Shaping a minibinder against a DUF1797 protein

The binding site on this DUF1797 domain-containing protein from Lactobacillaceae sets hydrophobic helical surface beside several acidic side chains. A binder has to cover the nonpolar patches while compensating any carboxylate that it strips of water.

Target sequence: MTKSKLMGILNRLIAMLEDESGVEQNRRFEKDGNVACQVTLSQDKETWQLEEYQNNETFSFDDVDLVAIEVYDLLFDN

Starting minibinder, 94 residues: NNLLSSASAASYLRSLEDVREALSSRGGKTAAEAVEEAVREAGVDEEVSDDALRELARVGAETFIEETGSKYSPSLIERAFYKLFRIAFEEAAQ

This is the structural model for those sequences.
Amino acid sequence: MTKSKLMGILNRLIAMLEDESGVEQNRRFEKDGNVACQVTLSQDKETWQLEEYQNNETFSFDDVDLVAIEVYDLLFDN
Amino acid sequence: NNLLSSASAASYLRSLEDVREALSSRGGKTAAEAVEEAVREAGVDEEVSDDALRELARVGAETFIEETGSKYSPSLIERAFYKLFRIAFEEAAQ
Repeated sequence: MTKSKLMGILNRLIAMLEDESGVEQNRRFEKDGNVACQVTLSQDKETWQLEEYQNNETFSFDDVDLVAIEVYDLLFDN
Repeated sequence: NNLLSSASAASYLRSLEDVREALSSRGGKTAAEAVEEAVREAGVDEEVSDDALRELARVGAETFIEETGSKYSPSLIERAFYKLFRIAFEEAAQ
């Protein structure tokens, strides 16, 4: 485990890509004990959905790095 | 514009070379992994100016587009690299 918060987020997202169960993967990320967002990776591993709980919006990405940056902003942006 | 000291300029220039090489030879790593590694290996532990971040972002985005034929707009890729470098340098300073 690195000290990098960004790499910690990225490693969790990469684990979703590496999961071989064949089911849709999701992870919730918390800030101060509250869910800040949920990330879902489609079953075919082509599409990421980011649900932002503060504004109740959902965005789609096809690049894991873009998702990691957005999650970092939600959790650690001051 | 003279935002860089000579020590910071040397580190900055080395970081540009390291970024280009890291991205073009990253293999199976994501761009974010390659950026984090390049920043860590450059050993820069000083605050990096906004001008330096923009230059690194431009080089990173240019290299990424050249290597991948990216489907995203160049400005979006550049903003993504700006954030990646900013985060990587901030975390390296801790």

All structures and effects on binding described here are computed, and only experiments could confirm them. Each mutant is made from the best design so far and compared with it.

1. The first mutation, p.Leu76Ile, alters a residue in binder helix 4 that rests against target Leu66. It is predicted to be neutral and is not kept. Isoleucine makes no steady target contact, which suggests that this particular contact contributes little.

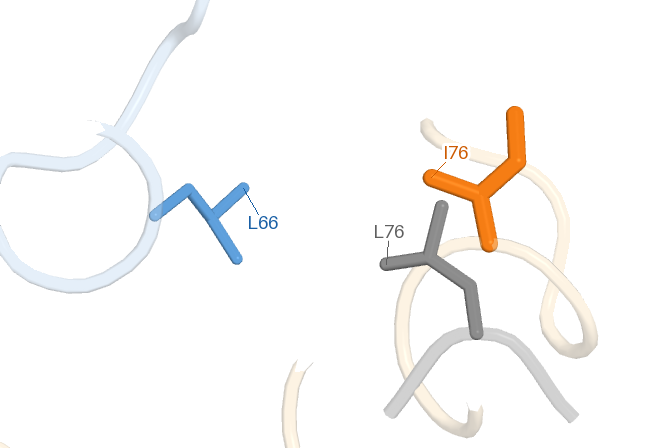
Mutation p.Leu76Ile beside target Leu66, with the old side chain gray, the new one orange and the target blue. Only one of the repeated predictions is pictured each time, with dashes for its possible hydrogen bonds; a bond that most other predictions lack is treated as absent in the text.

2. In p.Leu76Ile/p.Lys83Phe, the same change accompanies replacement of binder Lys83, which touches target Ile69 and forms salt bridges with Glu70 and Asp73. The pair is expected to hurt, and no reliable bound arrangement emerges. Since p.Leu76Ile alone is neutral, losing the lysine's charge pairing is the likelier cause.

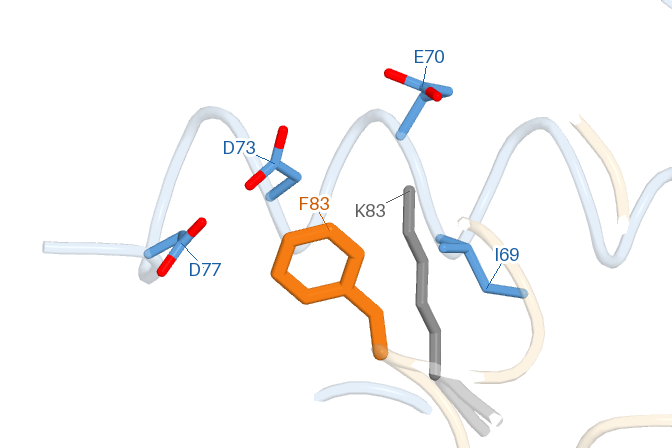
Mutation p.Lys83Phe with target Ile69, Glu70, Asp73 and Asp77.

3. Mutation p.Tyr72Gln replaces a loop tyrosine that lies against target Asp62 and Leu66, hydrogen bonding to the aspartate's side chain and backbone. By the model, this mutant is far more likely to bind, and it becomes the best design so far. Glutamine gives up those bonds but touches target Phe61 as well as Asp62 and Leu66. Binder Ser70 now bonds to target Asp62, and binder Thr30 and Phe64 reach target Ile14 and Asp63, respectively, although binder Lys71 loses its salt bridge. Glutamine may let the whole loop settle more favorably.

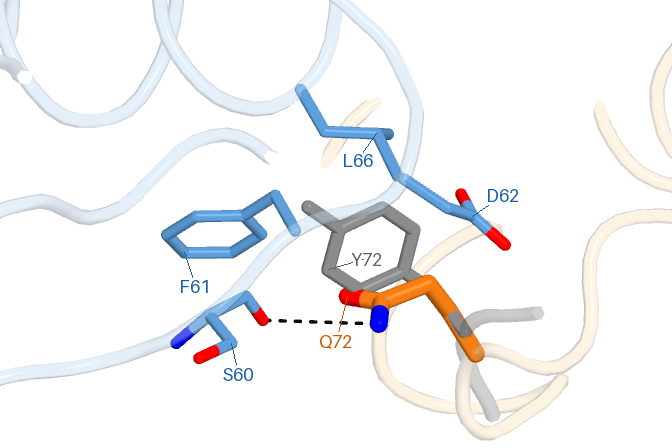
Mutation p.Tyr72Gln with target Ser60, Phe61, Asp62 and Leu66, the old binder overlaid on the new pose.

4. With p.Phe64Tyr, a hydroxyl is added to a helix 3 ring that leans on target Asp63. The change is predicted to be deleterious. Tyrosine keeps the contact and adds a hydrogen bond to Asp63, while binder Thr30 leaves target Ile14. The bond may not repay the cost of taking both polar groups out of water.

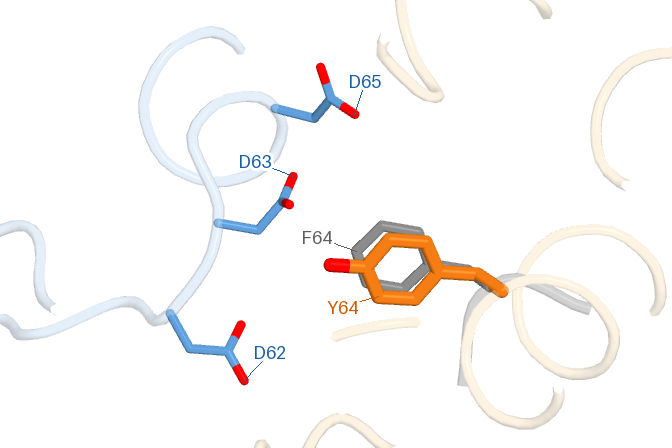
Mutation p.Phe64Tyr with target Asp62, Asp63 and Asp65.

5. Mutant p.Thr30Arg/p.Phe64Arg changes that ring and a loop threonine, which touches target Leu10, Ile14 and Val64 and hydrogen bonds to Asp65. It is expected to hurt greatly. Binder Arg64 forms salt bridges with target Asp63 and Asp65, but Arg30 finds no steady partner. The binder shifts, and its Ala31 and Ala32 lose their backbone bonds to target Asp65. The added charge pairs apparently cannot replace the original fit.

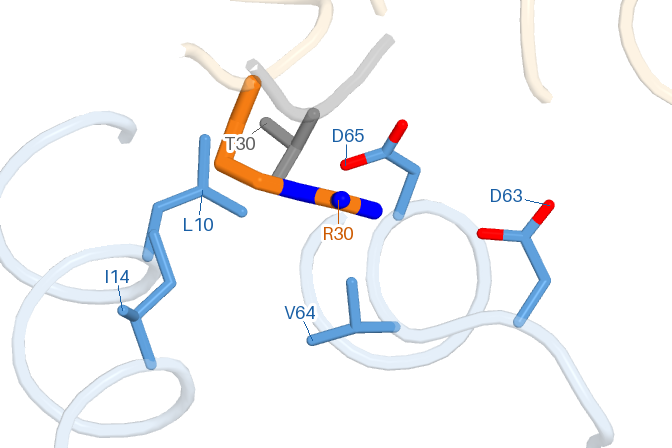
Mutation p.Thr30Arg with target Leu10, Ile14, Asp63, Val64 and Asp65.

6. Next, p.Ser70Arg replaces a loop serine hydrogen bonded to target Asp62. The model rates this mutant less likely to bind. Arginine bonds to the backbone of target Asp62 and pairs with Asp63, so the contacts alone do not explain the result. Immobilizing a long, flexible side chain may be costly.

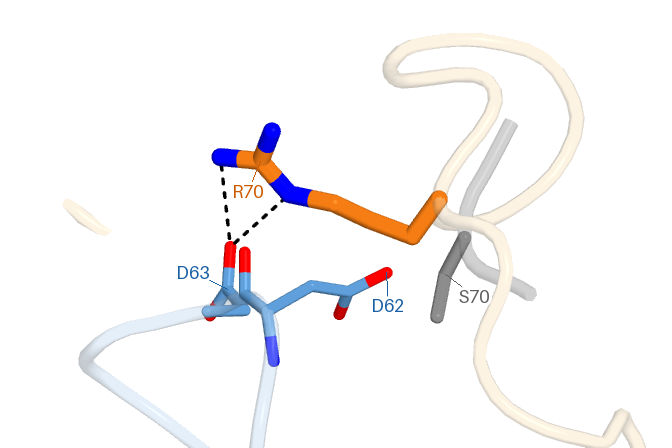
Mutation p.Ser70Arg with target Asp62 and Asp63.

7. In helix 4, p.Arg86Tyr replaces the salt bridge partner of target Asp77. Little change in binding is expected, and arginine stays. Tyrosine has no lasting target contact, while binder Ile77 gains one with target Leu66. The bridge seems dispensable, perhaps because water screens it.

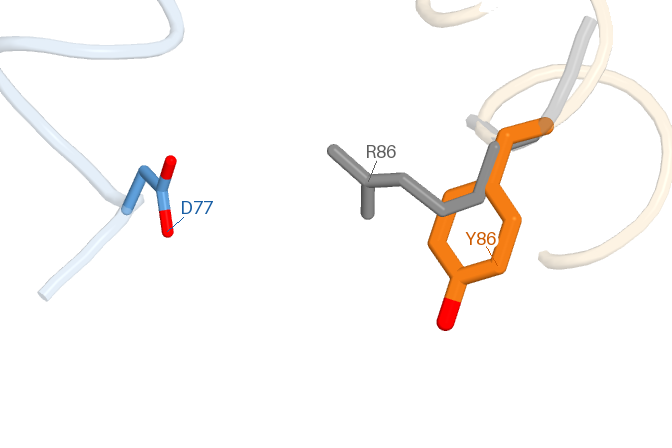
Mutation p.Arg86Tyr with target Asp77.

8. Two alanines change in p.Ala32Val/p.Ala80His. Binder Ala32, in helix 2, bonds through its backbone to target Asp65, while Ala80, in helix 4, only grazes target Leu66 and Ile69. The pair is predicted to be beneficial, and both are carried forward. Valine keeps the backbone bond and nestles among target Leu6, Leu10, Asp65 and Ile69. Histidine covers target Leu66 and Ile69 and hydrogen bonds to Glu70. Both plausibly fill spare room, though their contributions cannot be separated.

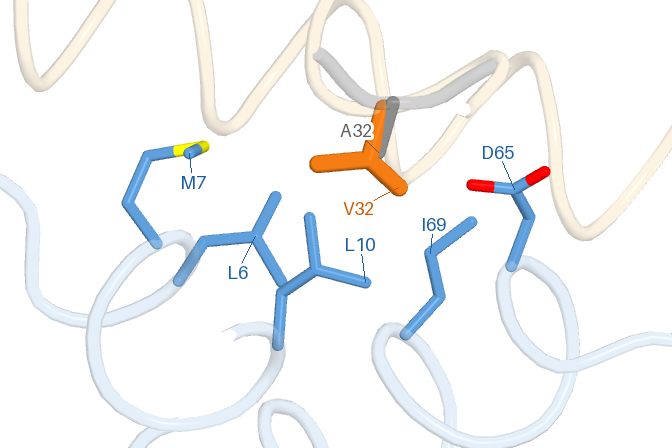
Mutation p.Ala32Val with target Leu6, Met7, Leu10, Asp65 and Ile69.

9. Mutation p.Lys71Tyr alters a loop residue whose backbone bonds to target Asp62. The prediction is neutral, so lysine remains. Tyrosine preserves the bond, as befits an interaction made by the main chain.

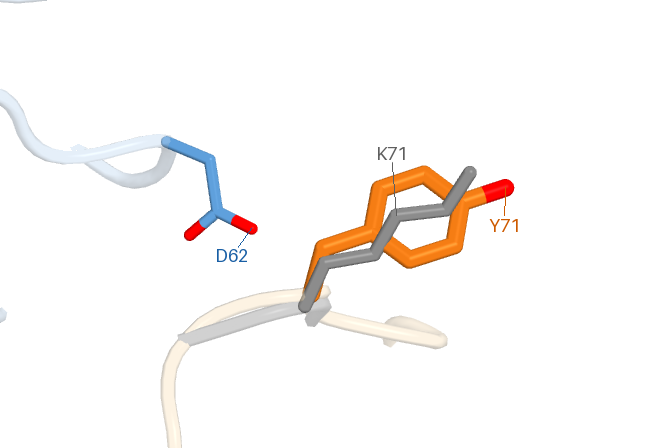
Mutation p.Lys71Tyr with target Asp62.

10. Mutant p.Val32Ala/p.Gln72Glu changes the valine among target Leu6, Leu10 and Ile69, and the glutamine against target Phe61, Asp62 and Leu66. Binding becomes far less likely, by the model. Alanine no longer reaches target Leu6 or Ile69. Glutamate bonds to the backbone of target Asp62 but brings a like charge close to its carboxylate. Repulsion and poorer packing may both contribute.

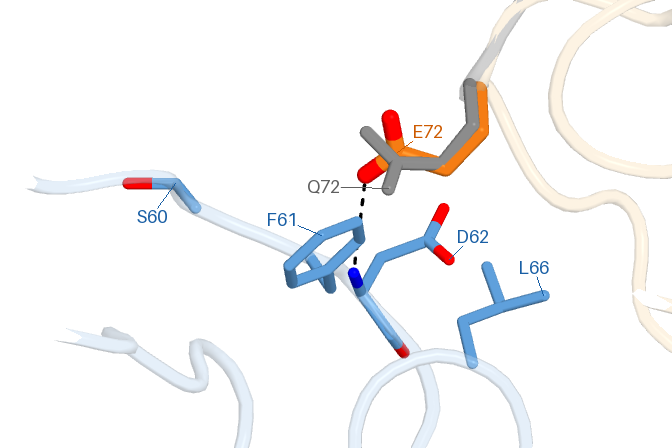
Mutation p.Gln72Glu with target Ser60, Phe61, Asp62 and Leu66.

11. Here p.Phe64Tyr again modifies the ring against target Asp63, now with binder Val32 and His80 present. It is expected to hurt in this setting too. The hydrogen bond to target Asp63 reappears, and binder Glu36 loses its bond to target Ser4. The repeat supports the idea that a hydroxyl costs more here than it returns.

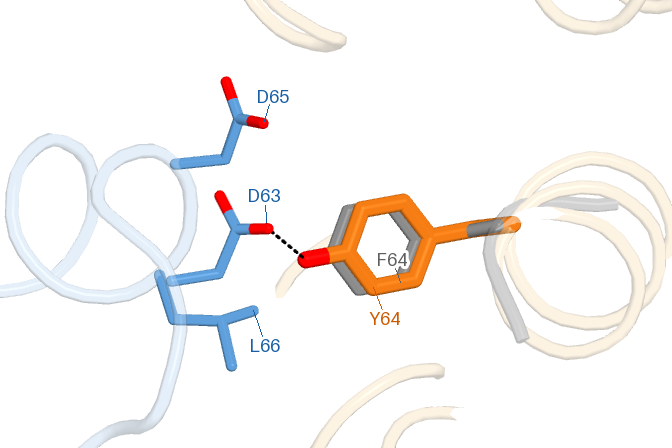
Mutation p.Phe64Tyr with target Asp63, Asp65 and Leu66.

12. In p.Phe64Val/p.Lys83Arg, the same ring changes along with the lysine that now touches target Ile69 and pairs with Asp73. The predicted effect is strongly deleterious. Arginine bridges both target Glu70 and Asp73, but valine makes no steady contact, and binder Arg86 loses target Asp77. Valine may be too short, though either mutation could be responsible.

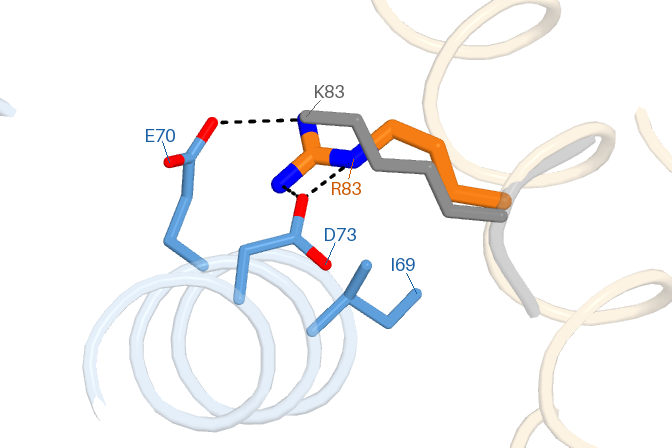
Mutation p.Lys83Arg with target Ile69, Glu70 and Asp73.

13. Mutation p.Glu36Asp shortens a helix 2 side chain that bonds to target Ser4 and touches Met7. The mutant is about as likely to bind, by the model, and is not adopted. Aspartate retains only the methionine contact, suggesting that the serine bond matters little.

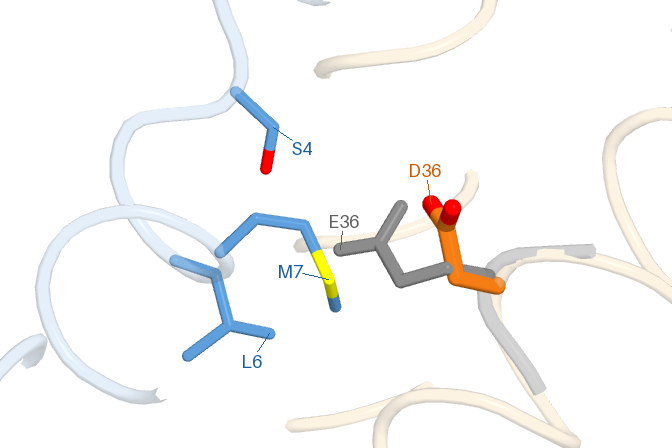
Mutation p.Glu36Asp with target Ser4, Leu6 and Met7.

14. Mutant p.Thr30Ile/p.Leu76Val alters residues now resting on target Leu10 and Phe61, respectively. It is expected to hurt severely. Neither replacement holds a target contact, and the binder moves, bringing its Asp18 and Glu21 to target Lys3 while its Ala31 releases target Asp65. These modest substitutions seem together to unseat the interface, but the contacts do not show why.

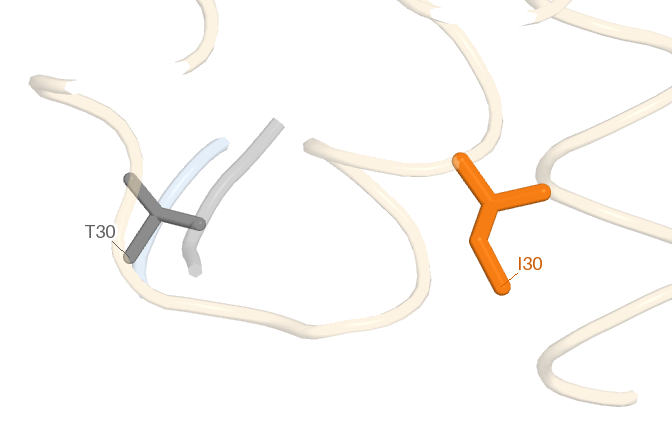
Mutation p.Thr30Ile, the old binder overlaid on the new pose, with no target residue near enough to draw.

15. With p.Ala31Glu/p.Lys83Arg, the changes fall on an alanine whose backbone bonds to target Asp65 and the lysine paired with target Asp73. This mutant is far less likely to bind, by the model. Glutamate keeps the backbone bond but sits near the negative charges of target Asp63 and Asp65, while arginine again bridges target Glu70 and Asp73. Repulsion is a plausible cause, although arginine, untested alone, may share the blame.

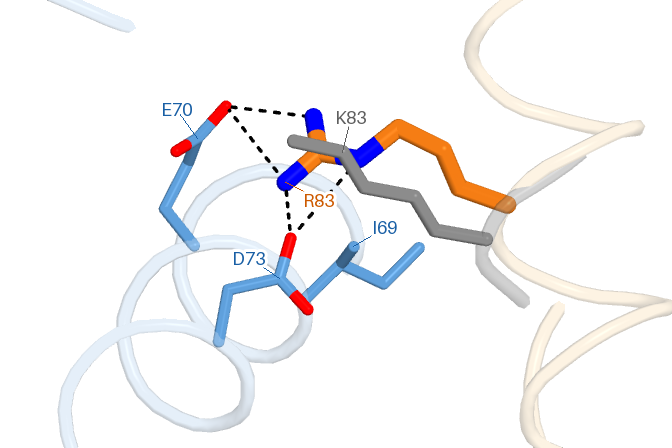
Mutation p.Lys83Arg with target Ile69, Glu70 and Asp73.

16. Mutant p.Phe64Leu/p.Ile87Lys replaces the ring on target Asp63 and a helix 4 isoleucine touching target Leu6 and Tyr72. A large deleterious effect is predicted. Leucine contacts target Asp63 and Leu66, whereas lysine keeps only target Tyr72, and binder Glu91 loses target Ser4. Lysine may fit this nonpolar spot poorly, though its effect is not isolated.

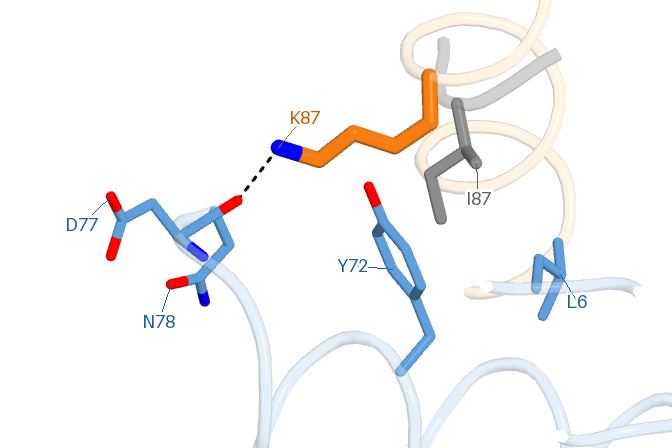
Mutation p.Ile87Lys with target Leu6, Tyr72, Asp77 and Asn78.

17. In p.Phe64Tyr/p.Ile87Leu, the ring on target Asp63 and the isoleucine against target Leu6 and Tyr72 change again. The combination is expected to hurt greatly, more than p.Phe64Tyr alone. Tyrosine bonds to target Asp63 as before, and leucine, like lysine, misses target Leu6. The extra penalty suggests that binder position 87 depends on shape, beyond hydrophobicity.

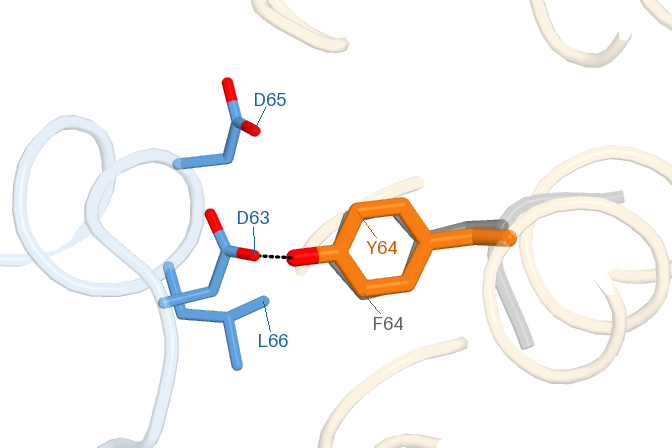
Mutation p.Phe64Tyr with target Asp63, Asp65 and Leu66.

18. Mutant p.Val32Ala/p.Gln72Thr shortens the valine among target Leu6, Leu10 and Ile69 and the glutamine against target Phe61, Asp62 and Leu66. The model finds it far less likely to bind and yields no dependable complex. Reduced packing at both sites is a possible reason, but there are no trustworthy contacts to confirm it.

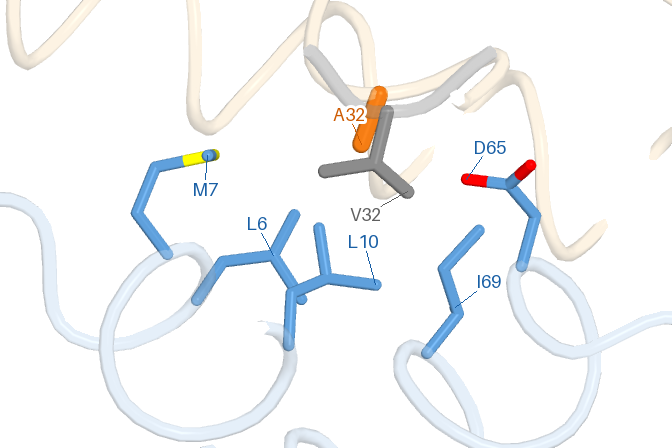
Mutation p.Val32Ala with target Leu6, Met7, Leu10, Asp65 and Ile69.

The best design overall is mutant 8, which carries p.Ala32Val/p.Tyr72Gln/p.Ala80His and is predicted to be far more likely to bind than the start.

Final sequence: NNLLSSASAASYLRSLEDVREALSSRGGKTAVEAVEEAVREAGVDEEVSDDALRELARVGAETFIEETGSKQSPSLIERHFYKLFRIAFEEAAQ

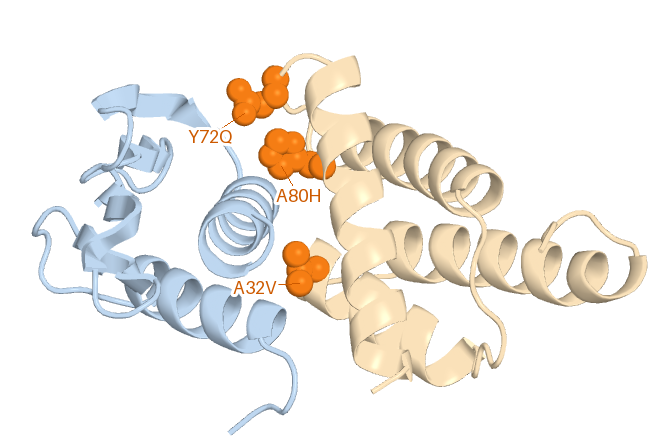
The final complex, with the target pale blue, the binder pale orange and side chains that differ from the start as orange spheres.

The predictions favor a binder that closely covers target Leu6, Leu10, Leu66 and Ile69. Binder Val32 and His80, favored as a pair, supply compact nonpolar bulk and a ring that can also bond to target Glu70, while binder Ile87 has the shape to span target Leu6 and Tyr72.

Around target Asp62, Asp63 and Asp65, the predictions favor uncharged binder groups: glutamine at 72, serine at 70, phenylalanine at 64 and backbone hydrogen bonds from 31 and 32, with threonine retained at 30. Positive charge appears useful at binder Lys83, opposite target Asp73. Binder positions 36, 71, 76 and 86 each tolerate the single substitution tried.

The model disfavors designs with acids at binder 31 or 72, arginine at 30, 64, 70 or 83, or tyrosine at 64, although only Arg70 and Tyr64 are tested alone. An added hydrogen bond or salt bridge does not by itself improve predicted binding to this target, so the surrounding fit deserves priority.